# Minibinder design review: the RecR Toprim domain

The target is the Toprim domain of recombination protein RecR from Dichelobacter nodosus.

Target sequence: QQICVVETPADVIAIEQATDYRGLFFVLMGHIAPLDGMGPEALGMDILDDRLANEAISELVLATNATLEGETTAYFLAELAAKHGIQATRLAYGVP

Starting binder sequence: MSEKEKRRAELERMLIALDQFFAMVMEWSAEKDDGEEYERRKKRMREYVDGQKAGIRRKLEALQ

The two are predicted to dock like this:
């Protein structure tokens, strides 16, 4: 089972329209933004970490934006997946 | 402020943001990871951040 991580609800719609992806989504409602106080806790990373530990997830699809914040968030997510032995796949660009 | 000056300021803010990103992640990790996982994450995150900063510094040099 796959989880696709996106920054916003609009990204869910964009990915469903642009691809054949039909797996689960996790919507961050943002990205890691230290200057705005948006860290892993604020983005629900504890919840995601628990899901990766307790559900049969085989792949995390990283669809955050191609910005500094989106790329650093994706790197953190890839490291979170690695903690659980889960493959992480980075999309080259999340959504427009 | 010129476009060149705006670009330089943005790149400099990214360097600061990357250091704060490291600190913020490691604060989270200290609460959630055991000691072995914490040290492994610290090493990987340090390497990632340093690599990203090196790339940004090259862009700053190209603006000179």
């Amino acid at each position: 089972q796959q989880i696709c991580v996106v920054e916003t609800p609009a990204d869910v719609i964009a990915i469903e329209q642009a691809t054949d992806y039909r797996g689960l989504f996790f919507v961050l409602m943002g990205h890691i933004a230290p200057l705005d106080g948006m860290g892993p806790e604020a983005l629900g990373m504890d919840i995601l970490d628990d899901r990766l530990a307790n559900e049969a997830i085989s792949e995390l699809v990283l669809a955050t934006n191609a910005t500094l914040e989106g790329e650093t968030t994706a790197y953190f997510l890839a490291e979170l997946a690695a903690k659980h032995g889960i493959q992480a796949t980075r999309l080259a660009y999340g959504v427009p | 402020m010129s476009e060149k000056e705006k670009r330089r300021a943005e790149l400099e803010r990214m360097l600061i943001a990357l250091d704060q990103f490291f600190a913020m992640v490691m604060e989270w990790s200290a609460e959630k990871d055991d000691g072995e996982e914490y040290e492994r994450r610290k090493k990987r995150m340090r390497e990632y951040v340093d690599g990203q900063k090196a790339g940004i510094r090259r862009k700053l040099e190209a603006l000179q």

All structures and effects on binding here are a prediction model's estimates, presumably reasonable but not measured.

## Round 1: A17T and E31K

The starting design, the first template, receives A17T and E31K in helix 1. A17 only grazes target P34, while E31 sits near the like-charged target E41.

Together the substitutions are predicted to boost binding greatly, and both enter the template. T17 rests against target L68, and K31 forms a salt bridge with E41. Elsewhere, binder R41 trades its proximity to target K83 for a salt bridge with E79, while binder W28 and K32 lose their packing against target M45 and D46, respectively. Turning repulsion into attraction is a plausible source of the gain, but neither substitution is tested alone.

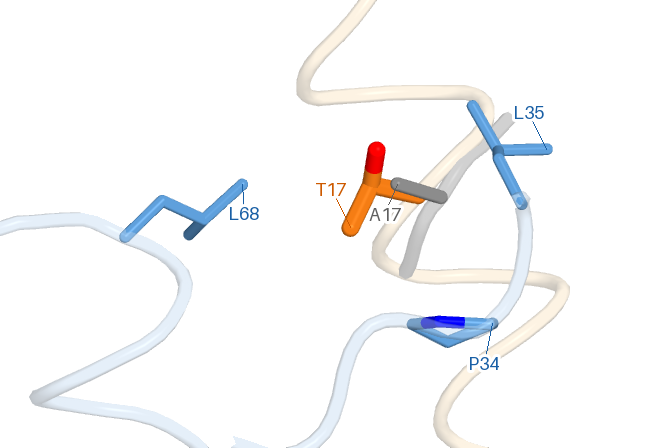
A17T near target P34, L35 and L68, with the old side chain gray, the new one orange and target residues blue. Dashes in these pictures mark polar contacts in a single prediction; the discussion ignores those that don't recur across predictions.

## Round 2: R44E

R44E reverses a charge in helix 2, where the arginine lies against target E79 and forms a salt bridge with it.

The variant scores far below the template and is set aside. The calculation cannot place it reliably on the target. A glutamate here probably repels the carboxylate that the arginine attracts.

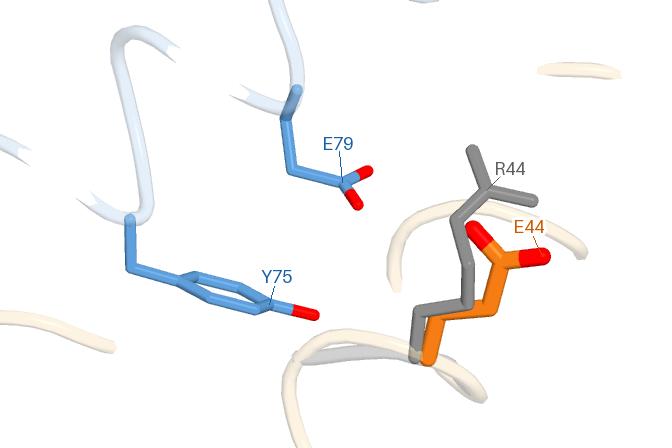
R44E, with the variant laid onto the template's pose, beside target Y75 and E79.

## Round 3: V25L

In helix 1, V25L lengthens a hydrophobic side chain that touches target F76.

The calculation disfavors the change, so valine stays. L25 still meets F76, but binder W28 loses its hydrogen bond to target D46, and binder R44 and Y48 lose their packing against target E79 and T72, respectively. Leucine branches farther from the backbone, which may nudge the surrounding interface out of register.

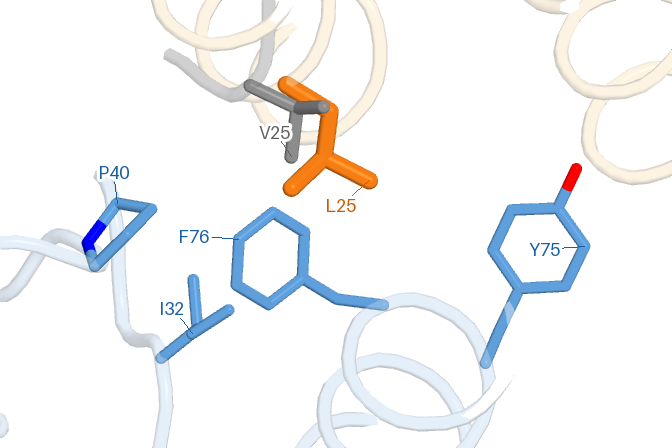
V25L with target I32, P40, Y75 and F76.

## Round 4: M24L and Y48F

This round pairs M24L in helix 1 with Y48F in helix 2. M24 lies along target P34, the G37–M38–G39 loop and P40, while Y48 leans on the target helix at T72 and Y75.

The pair is predicted to diminish binding sharply and is dropped. F48 keeps the tyrosine's partners, whereas L24 reaches only P34. Lost contact with the loop is the likelier cause, though the missing tyrosine hydroxyl could also matter.

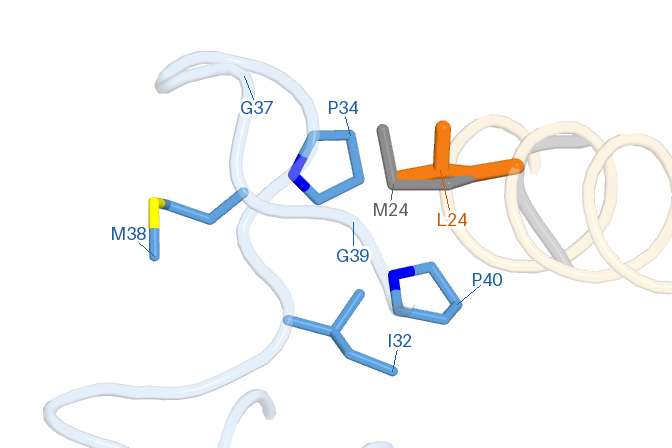
M24L with target I32, P34, G37, M38, G39 and P40.

## Round 5: M24L

Here M24L comes alone, replacing the methionine that spans target P34 and G37 through P40.

This variant also scores far below the template, which stands. No dependable binding arrangement emerges. M24L is thus enough for a large predicted loss, and the effect of Y48F remains unknown. Slender, flexible methionine probably follows the glycine-rich loop in a way that branched leucine cannot.

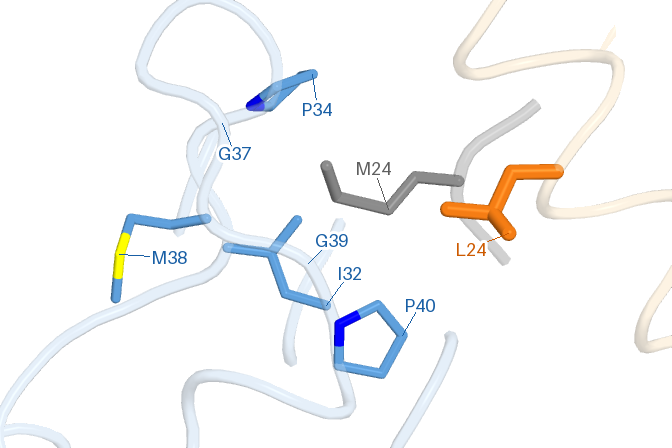
M24L as a single substitution, with target I32, P34 and G37 through P40.

## Round 6: M14N

M14N puts a shorter, polar side chain in helix 1, where methionine contacts target L68.

The substitution is favored by the calculation and joins the template. N14 still contacts L68. Farther away, binder K32 regains its packing against target D46, and binder R41 adds a hydrogen bond to the backbone of target E79. A long hydrophobic side chain appears unnecessary here, although the local contacts do not explain the gain.

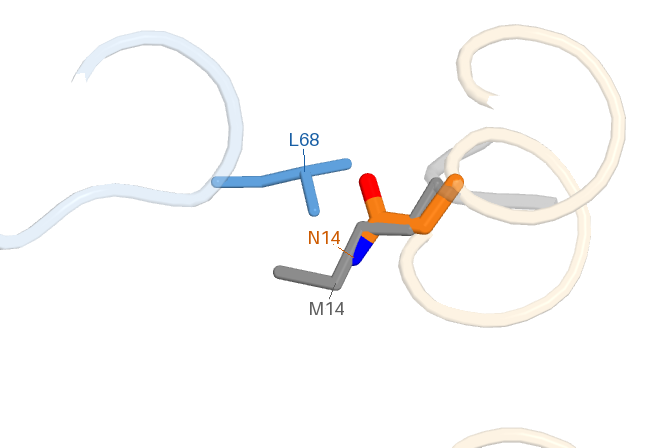
M14N beside target L68.

## Round 7: I16N and Y48K

I16N alters a helix 1 residue with no consistent target partner, and Y48K replaces the ring resting on target T72 and Y75.

Predicted binding falls steeply, and neither substitution is kept. N16 brushes target L35, while K48 holds Y75 but loses T72. Binder M45 picks up target E79, and binder K32 stops packing against target D46. Removing the aromatic ring may be responsible, but this round cannot separate the substitutions.

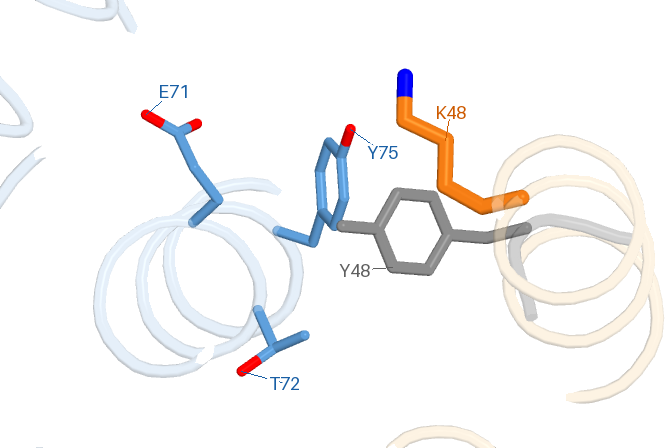
Y48K with target E71, T72 and Y75.

## Round 8: V25I

V25I adds a carbon to the valine that sits against target F76.

The variant scores about level with the template, which keeps V25. I25 touches target P40 as well as F76, while binder R41 loses its hydrogen bond to the target E79 backbone. Isoleucine shares valine's beta branching, which may be why it is tolerated better than leucine.

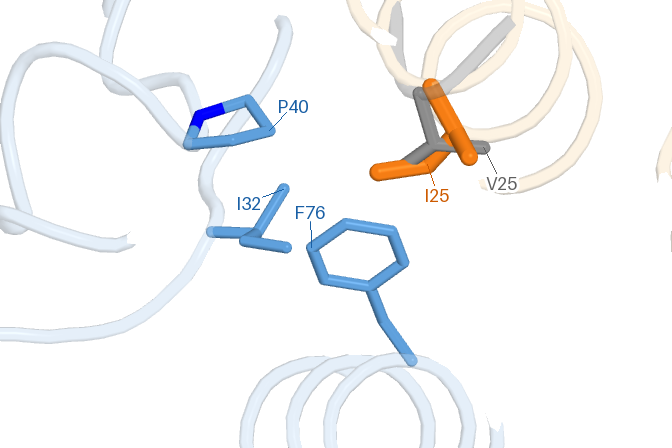
V25I with target I32, P40 and F76.

## Round 9: M24W

M24W places tryptophan where methionine runs along target P34 and G37 through P40.

The calculation strongly disfavors it, and methionine remains. W24 keeps all those neighbors and adds target A33. However, binder Y48 loses target T72, and binder R41 loses its hydrogen bond to the target E79 backbone. The rigid, bulky ring may fit the loop only at the expense of how helix 2 sits.

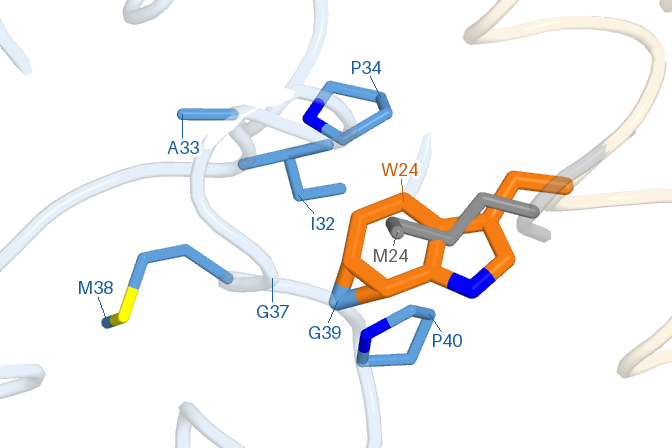
M24W with target I32, A33, P34 and G37 through P40.

## Round 10: Y48E

Y48E exchanges the tyrosine lying on target T72 and Y75 for an acidic residue.

The result scores far below the template and is discarded. E48 retains only Y75. Glutamate probably lacks the broad, flat surface needed to cover both residues, and its charge may be unwelcome on a target helix that carries E71 and E79.

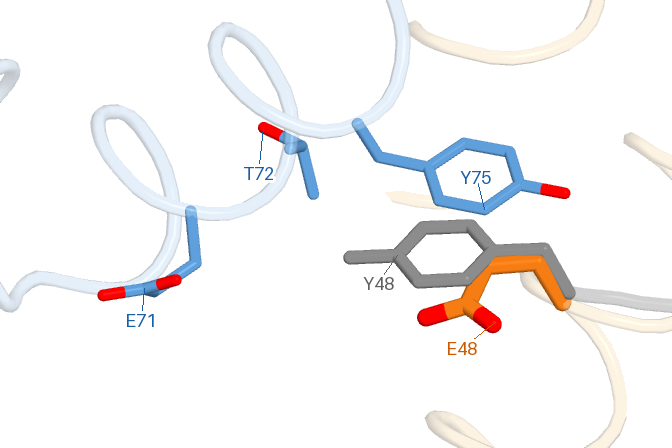
Y48E with target E71, T72 and Y75.

## Round 11: R44L

R44L makes this helix 2 position hydrophobic. In the current template, R44 packs against target E79 and makes a backbone hydrogen bond to target Y75.

Leucine is predicted to diminish binding greatly and is not adopted. The variant's position on the target is uncertain. Since neutral and acidic replacements both fare badly, the site probably needs arginine's positive charge or reach, beyond simply avoiding repulsion.

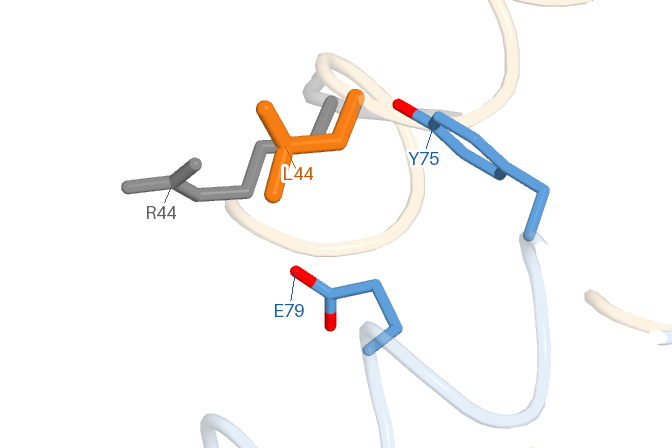
R44L beside target Y75 and E79.

## Round 12: F21Y and Y48L

F21Y adds a hydroxyl to the helix 1 ring nestled against target I32, T72 and F76. Y48L removes the ring that meets target T72 and Y75.

The combination is heavily disfavored by the calculation, leaving the template unchanged. There is no trustworthy complex from which to read contacts. The hydroxyl might crowd a largely nonpolar site, or leucine might cover the target helix poorly, but neither substitution is isolated.

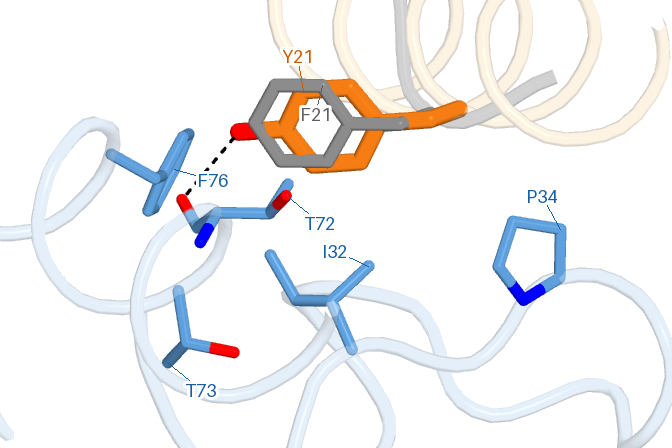
F21Y with target I32, P34, T72, T73 and F76.

## Round 13: R41Y

In helix 2, R41Y replaces an arginine that forms a salt bridge with target E79 and a hydrogen bond to its backbone.

Tyrosine scores far below arginine, which stays. The variant does not settle convincingly on the target. Losing a positive charge near E79, introducing a stiff ring, or both could account for this.

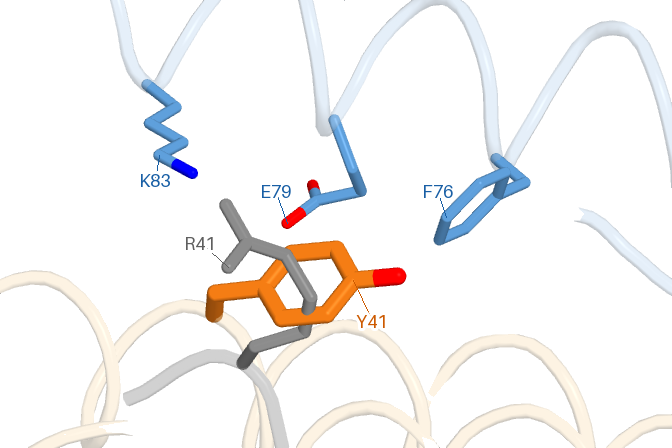
R41Y, with the variant laid onto the template's pose, beside target F76, E79 and K83.

## Round 14: Y48K

Y48K now appears without I16N, replacing the tyrosine against target T72 and Y75.

It is predicted to diminish binding severely, so the template keeps tyrosine. K48 contacts only Y75, and binder M24 slips away from target P40. This substitution alone could account for the loss in round 7. With either charge faring poorly here, the missing ring is the likely common cause.

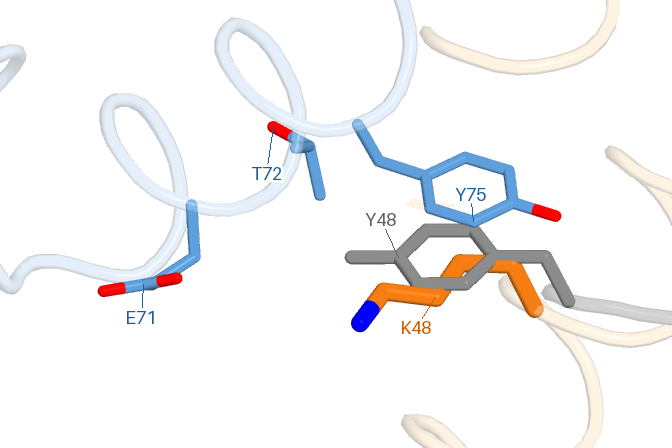
Y48K as a single substitution, with target E71, T72 and Y75.

## Round 15: F21P

F21P puts proline within helix 1, in place of the ring touching target I32, T72 and F76.

The calculation strongly disfavors this variant, and it is set aside. Its placement on the target is unresolved. Proline lacks the amide hydrogen needed for regular helical bonding, so it probably distorts the helix that also presents binder M24 and W28.

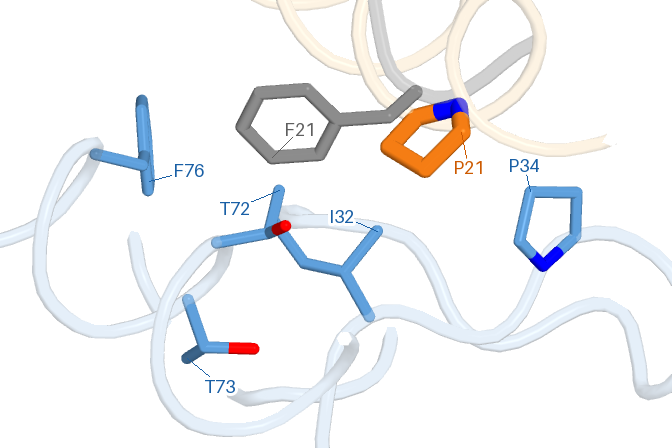
F21P with target I32, P34, T72, T73 and F76.

## Round 16: F21A

F21A trims the same side chain, packed against target I32, T72 and F76, to a methyl group.

The variant scores above the template and replaces it. A21 only skims target I32, P34 and T72. Binder M24 loses target P40, and binder R41 loses both its salt bridge and its hydrogen bond with target E79. These contacts do not explain the gain. Alanine favors helices and may let neighboring side chains settle more comfortably. The result also suggests that proline's penalty comes from its backbone rather than from removing the ring.

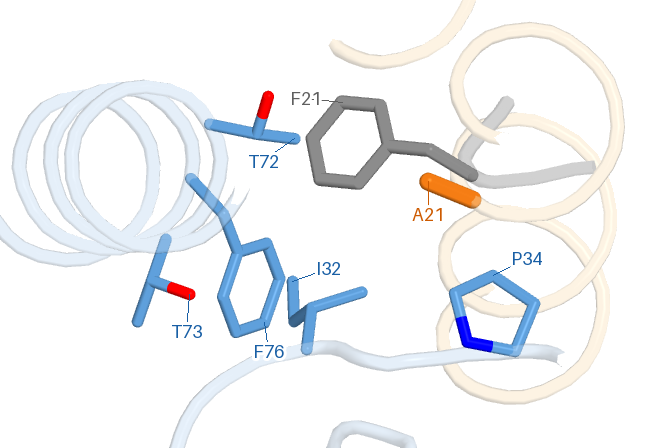
F21A with target I32, P34, T72, T73 and F76.

## The top-ranked design

The best design of the series carries M14N, A17T, F21A and E31K. It scores far above the start, and its interface is predicted with confidence.

Final binder sequence: MSEKEKRRAELERNLITLDQAFAMVMEWSAKKDDGEEYERRKKRMREYVDGQKAGIRRKLEALQ

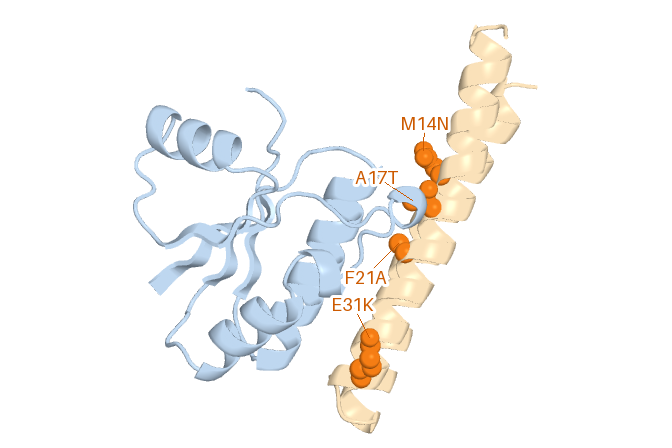
The whole final complex, with the target pale blue, the binder pale orange and side chains that differ from the start as orange spheres.

## What this target wants from a binder

On helix 1, the predictions favor flexible methionine at position 24, along target P34 and the G37–G39 loop, and beta-branched valine or isoleucine at 25, against target F76. They prefer alanine to phenylalanine at 21, and asparagine to methionine at 14. Binder T17 near target L68 and binder K31 opposite target E41 are favored as a pair. Binder W28, never varied, is modelled against target P40, E41, M45, F76 and L80, with a hydrogen bond to D46.

On helix 2, the predictions favor tyrosine at 48 across target T72 and Y75, and arginine at 44 facing target E79. Arginine is also preferred to tyrosine at 41, although its bonds to E79 are absent from the final design. Also untested are the modelled salt bridges from binder K32 to target D49 and D50, and from binder D33 to target K83.

The calculations argue against proline at binder position 21, leucine or tryptophan at 24, leucine at 25, glutamate or leucine at 44, and lysine or glutamate at 48. Added contact is an unreliable guide: W24 touches more of the target and scores far lower, while A21 packs more lightly and scores higher.